User: My target is a BolA family transcriptional regulator from Gammaproteobacteria, and my binder is an antibody Fv.

Target: MNEQDLMQRIKEIYPDAEISVAGESCSFEVNVTTPAFADMKSLQRQRSILTLFNQEIASGELHALTIRAKTPDEVAAS

Starting design: VH: EVKLQESGAELVKPGASVKLSCKASGYTSTNFDIDWVKQRPGQGLEWIGNIEMNNGNTNYNEKFKNKATLTVDTSSSTAYMQLSSLTSDDSAVYYCARDELVPIGGPWKDADFWGQGTSVTVSS VL: DIVMTQSQKFMSTSVGDRVSITCKASQNVGVLVSWYQQKPGKSPKPLIYWASNRFTGVPDRFTGSRSGTDFTLTISNVQSEDLADYFCEQDFLIPNTFGAGTKLELK

Backbone model:
Amino acid sequence: MNEQDLMQRIKEIYPDAEISVAGESCSFEVNVTTPAFADMKSLQRQRSILTLFNQEIASGELHALTIRAKTPDEVAAS
Amino acid sequence: EVKLQESGAELVKPGASVKLSCKASGYTSTNFDIDWVKQRPGQGLEWIGNIEMNNGNTNYNEKFKNKATLTVDTSSSTAYMQLSSLTSDDSAVYYCARDELVPIGGPWKDADFWGQGTSVTVSS
Amino acid sequence: DIVMTQSQKFMSTSVGDRVSITCKASQNVGVLVSWYQQKPGKSPKPLIYWASNRFTGVPDRFTGSRSGTDFTLTISNVQSEDLADYFCEQDFLIPNTFGAGTKLELK
């Protein structure tokens, strides 16, 4: 699993998202920014992304995935 | 063991308000939501809204935004729902449900528990 | 709001049969659909999360599947205790929405 594969899967459900990926090998931190998150609970944001990779987490191909999911307004307010 | 204990049945008059409670126990974390759901007799389920137990943040179904107010007491792990300006349409069973995303030795899992429901009857 | 359509309000079956209950989302919700069982006077019991995963304690005769926006709960080897209402729920966007339910009855 590489950064490009992570970004592509997320873009399939959030094509307007700004995505940055940090980390390497099997442990990644993903920042996803999209206005689509305004209509979602914090848990819904996490689930929508995490379930894209559940098989890789279960197999051990992906050891850790940290998801930071914010709207553009939430990013600007920080 | 995880438990949600809802407050007891309410018989109230039109125009009054009622405050329902939902106490969560059996957890070591407050990183979960409480969802509130309405069910009128012979009808389906309607999502009212949720509250995040650790910070009090809320989301409402627009249909209930002027009817329901969700609050939390984090020190007692108790969520509250106040229903205002009651009418006969508000007569229903109201459920609280805990929504949590937990890692358990593998892929992430949802954890979903429902309280027993609180019956609210609005009678004229 | 996302509409969750359960086109069959009632389904008749016999003990030992296989039945499939369907639910269609009005838009893409990924796999973020849950299934619930509800008996009269009881709270909903969670059965399936993320379209296909059983909650702890749910018998393996209950299975969930997804094809695009079409979601299916299948009960193999139906037992008398499986006679209940069954609801789907999407948990992709606010407001969460439920199907109207399918009541499973004995012939």

How does the design sit on the target?

Model: It covers mainly a target loop and the helix that follows. Target K41 forms salt bridges with VH D35, VH D99 and VL D91, while target R47 pairs with the latter two and VH D110. Around them, VL I94 lies against the target's D39 to K41 loop, and VH E52 hydrogen-bonds to target S42.

Numbering is sequential along each chain; binder residues carry VH or VL, and unprefixed ones are the target's. All structures and binding effects here are computed estimates, not measurements.

User: Could VL N96L give the binder a tighter hold on the target?

Model: No, the predicted hold is looser. Asparagine hydrogen-bonds to Q44, whereas leucine has no polar group to offer and only grazes K41 and Q44. That loss probably matters, though other contacts go too, including the bond from VH E52 to S42. The start remains the working design, the base for each variant until one improves on it.

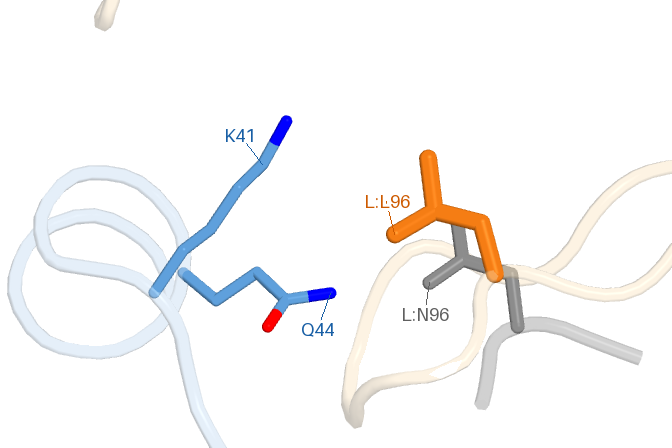
VL N96L near K41 and Q44, with the old side chain gray, the new one orange and target residues blue. In every panel, a dashed line is a polar contact in that particular model; the description keeps to bonds found in a majority of the models.

User: Is the VH L101R variant a stronger or weaker binder than the working design?

Model: Weaker, in the prediction. Leucine rests against R47 and L50, and arginine leaves both for L43. A positive charge likely suits this spot poorly, between a hydrophobic residue and the target's own arginine.

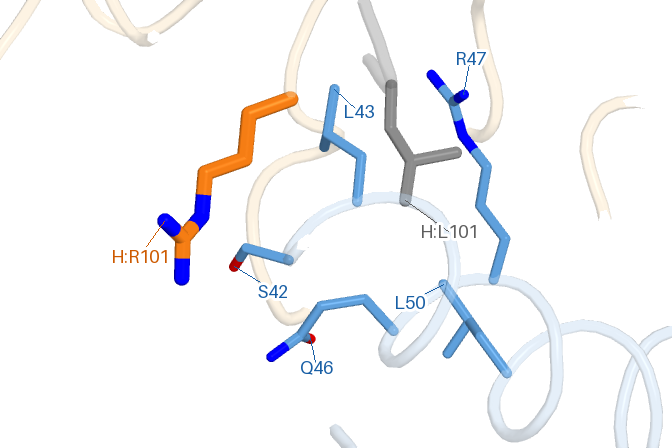
VH L101R with target S42, L43, Q46, R47 and L50.

User: Is binding lower or higher after VH D110G?

Model: Predicted binding is lower. The aspartate lies against R47 and forms a salt bridge with it, while glycine makes no lasting contact. R47 keeps its other acidic partners, but they apparently cannot compensate.

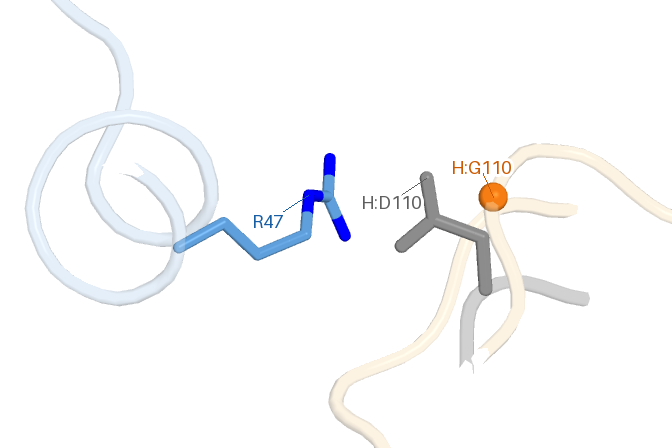
VH D110G beside target R47.

User: Could VL D91L tighten the hold?

Model: No, the modelled hold is far looser. Aspartate bridges to both K41 and R47 and hydrogen-bonds to Q44; leucine manages only a backbone bond to Q44. Although VH D33 picks up a salt bridge to K41, a greasy side chain between positive charges is probably costly.

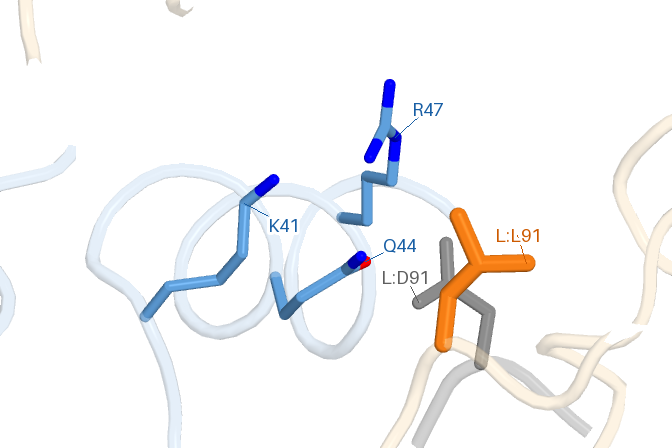
VL D91L among target K41, Q44 and R47.

User: Does VH N59D make a stronger or weaker binder?

Model: A much weaker one, as computed. Asparagine just brushes K41, while aspartate settles against it, and VH E52 loses its bond to S42. An acid near lysine would ordinarily look attractive, and these contacts do not explain so large a drop.

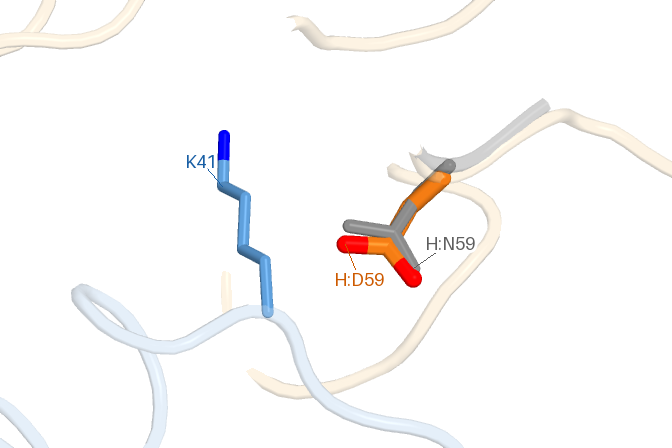
VH N59D next to target K41.

User: Is binding lower or higher with VL L32S?

Model: It is expected to be lower. Leucine covers R47 and S48, but serine keeps no steady contact, and VH N50 also comes away from K41. Serine seems too small to fill the space along the helix.

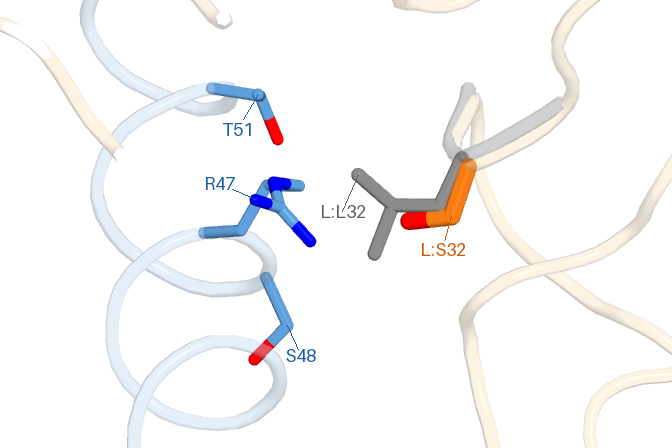
VL L32S with target R47, S48 and T51.

User: Might VL F92N give a firmer grip?

Model: No, the predicted grip stays similar. Phenylalanine leans on S48, whereas asparagine only skims M40 and Q44, and VL W50 gains contact with N54. The ring appears dispensable, but with no improvement the mutation is not kept.

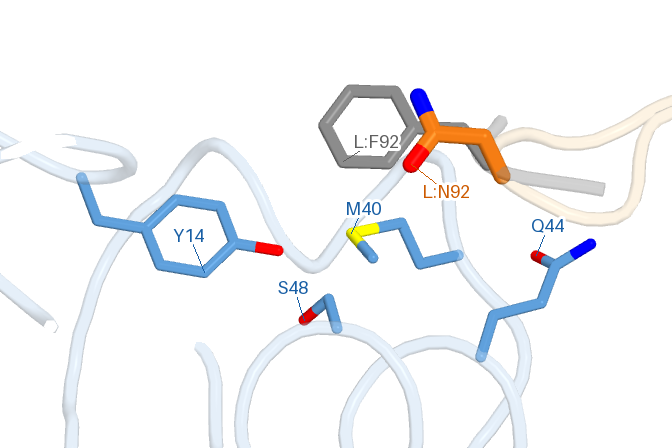
VL F92N with target Y14, M40, Q44 and S48.

User: Is VH E100R stronger or weaker than the working design?

Model: Neither; it is modelled as about on par. Glutamate hardly reaches L43 and R47. The arginine variant makes a backbone hydrogen bond to R47, while VH D110 loses its packing there. Tolerance of a charge reversal suggests this side chain contributes little.

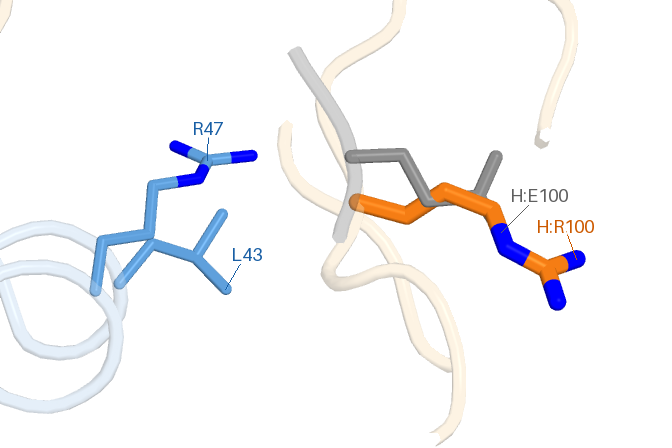
VH E100R near target L43 and R47.

User: Does binding fall or rise after VL L32N?

Model: It is predicted to fall. Asparagine keeps leucine's contact with R47 but not with S48, and VH N50 again leaves K41. Together with the serine result, this suggests the position needs nonpolar bulk.

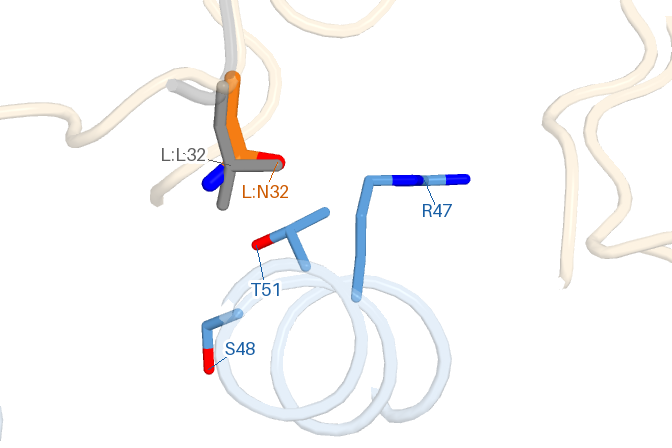
VL L32N facing target R47, S48 and T51.

User: Could VL D91P hold the target more tightly?

Model: No, the computed hold is looser. Proline gives up the aspartate's salt bridges and hydrogen bond, merely brushing K41 and Q44. VH D99 also loses its bridge to K41, so the likely cause is again a depleted charge network.

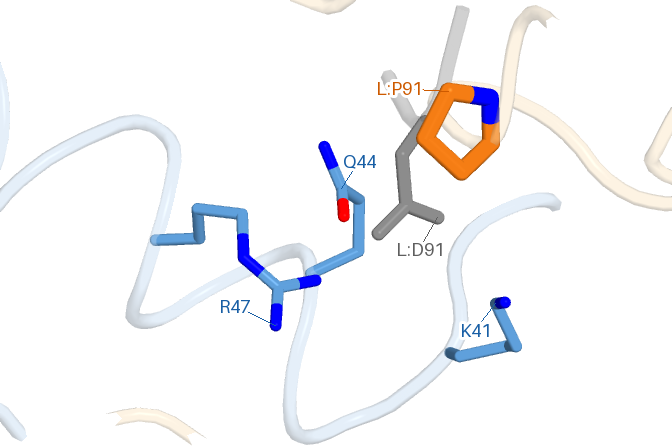
VL D91P with target K41, Q44 and R47.

User: And is VL D91A a stronger or weaker binder?

Model: Weaker, by prediction. Alanine makes a backbone bond to Q44 but cannot pair with K41 or R47. Leucine, proline and alanine differ in shape and all fall short, which points to the missing negative charge.

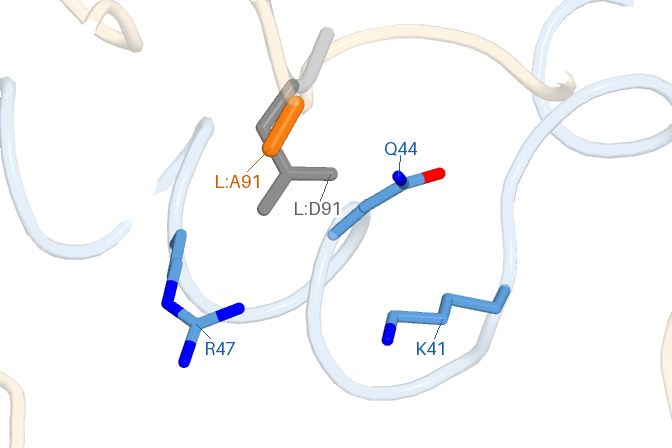
VL D91A beside target K41, Q44 and R47.

User: Is binding lower or higher after VH P103F?

Model: Neither; modelled binding is essentially the same. Neither proline nor phenylalanine touches the target steadily, and the other contacts are unchanged. Extra hydrophobic surface presumably adds nothing where it has no partner.

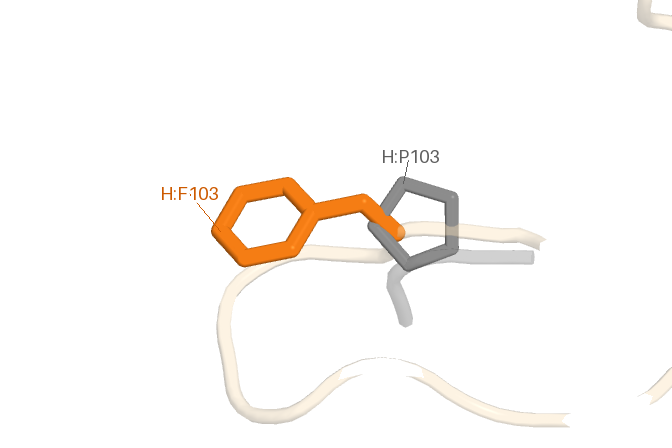
VH P103F, with no target residue close enough to be drawn.

User: Could VH W108Y strengthen the hold?

Model: No, a similar hold is expected. Tyrosine lies against L50 just as tryptophan does, so the smaller aromatic ring seems enough to cover that leucine.

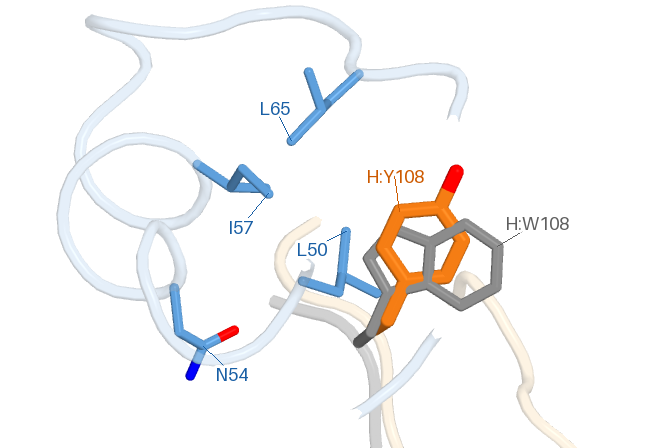
VH W108Y with target L50, N54, I57 and L65.

User: Is the VH E52Y variant stronger or weaker?

Model: Far weaker, according to the prediction. Glutamate's hydrogen bond to S42 disappears, and tyrosine finds no stable contact in its place. A flexible carboxylate is probably better placed to accept that bond than a bulky ring's hydroxyl.

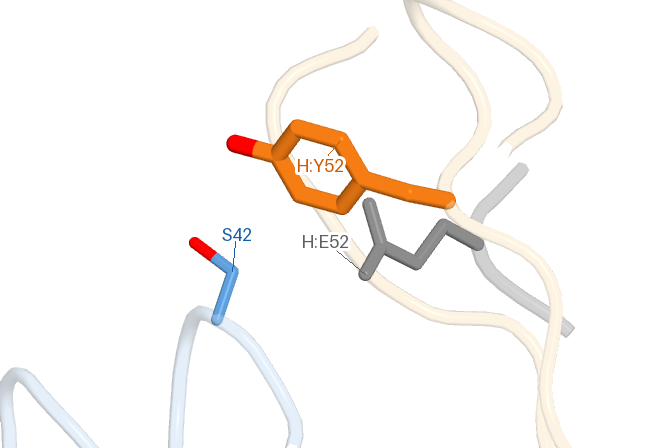
VH E52Y near target S42.

User: Does VH E52W lower or raise binding?

Model: It lowers predicted binding sharply. Tryptophan does lie against S42 and L43, but the hydrogen bond is gone and VL I94 loses touch with M40. Both aromatics fare badly, suggesting that bulk cannot replace the glutamate's polar interaction.

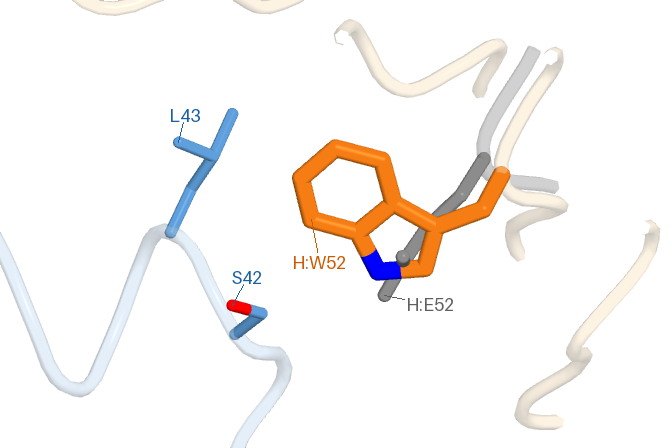
VH E52W with target S42 and L43.

User: Could VL I94H give a tighter hold?

Model: No, the modelled hold is much looser, and the binder shifts position. Isoleucine nestles against D39, M40 and K41, with a backbone-to-backbone hydrogen bond to D39; histidine only grazes Q44. VL N28 now reaches E12 and I13, but VH D35 loses its salt bridge to K41. The isoleucine's fit plausibly anchors the binder on this loop.

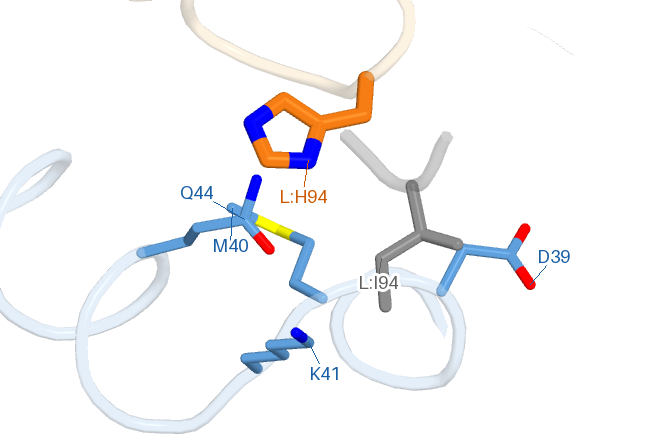
VL I94H with target D39, M40, K41 and Q44.

User: Is VH P107G a stronger or weaker binder than the working design?

Model: Stronger, as predicted, so it becomes the working design. Proline rests on A58, whereas glycine only brushes I57, and the contacts do not explain the gain. Glycine's flexibility may let CDR-H3 settle more comfortably, but that is conjecture.

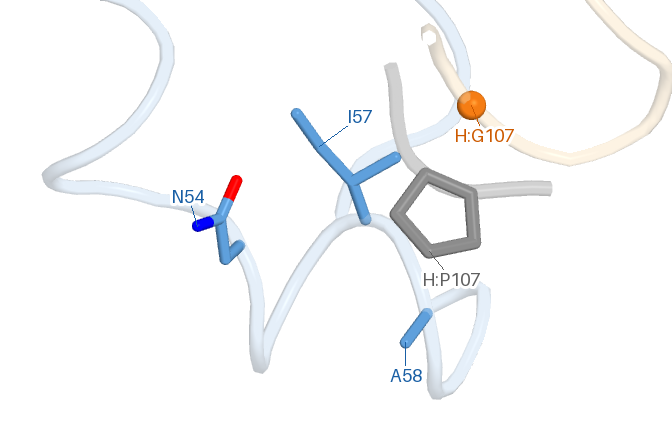
VH P107G near target N54, I57 and A58.

User: On that design, is binding lower or higher after VL G30L?

Model: Computed binding is higher, and the mutation is kept. Glycine has no steady contact, while leucine reaches I13 and S48. Elsewhere VL F92 gains M40, though VH W47 leaves K41 and VL L93 leaves D39. The benefit probably comes from extending nonpolar packing onto I13.

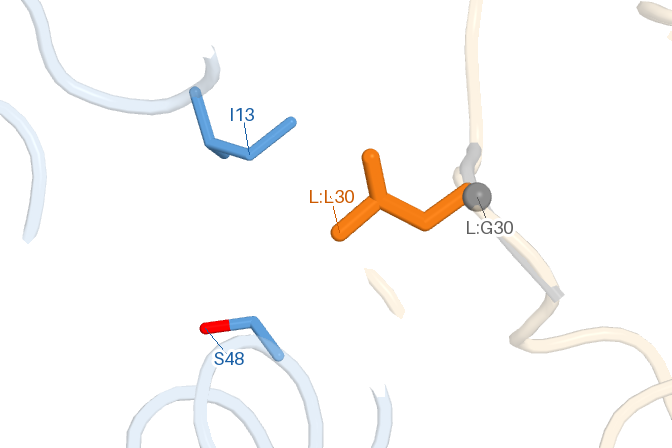
VL G30L with target I13 and S48.

User: Which design comes out best overall?

Model: The one carrying VH P107G + VL G30L. It is predicted to bind better than the start, and its interface is modelled with confidence.

Final design: VH: EVKLQESGAELVKPGASVKLSCKASGYTSTNFDIDWVKQRPGQGLEWIGNIEMNNGNTNYNEKFKNKATLTVDTSSSTAYMQLSSLTSDDSAVYYCARDELVPIGGGWKDADFWGQGTSVTVSS VL: DIVMTQSQKFMSTSVGDRVSITCKASQNVLVLVSWYQQKPGKSPKPLIYWASNRFTGVPDRFTGSRSGTDFTLTISNVQSEDLADYFCEQDFLIPNTFGAGTKLELK

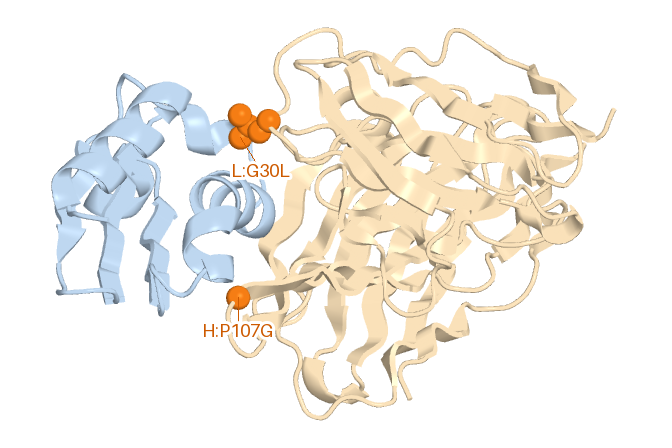
The whole final complex, with the target pale blue, the binder pale orange and the mutations VH P107G + VL G30L as orange spheres.

User: What does this target want from a binder?

Model: The predictions favor acidic side chains around K41 and R47. Replacing VL D91 or VH D110 costs predicted binding; VH D35 and VH D99 belong to the same network but are untested. Placement matters, since an extra acid at VH 59 is strongly disfavored. Polar partners also appear valuable, with VH E52 for S42 and VL N96 for Q44.

Around that core, the predictions favor aliphatic packing: VL I94 on the D39 to K41 loop, VL L32 and VH L101 along the helix, and leucine at VL 30 reaching I13. Glycine is preferred to proline at VH 107, while VL 92, VH 100, VH 103 and VH 108 each tolerate the one substitution tried.

They argue against removing the central acids, putting aromatics at VH 52, and trading the aliphatic contacts for polar or charged side chains.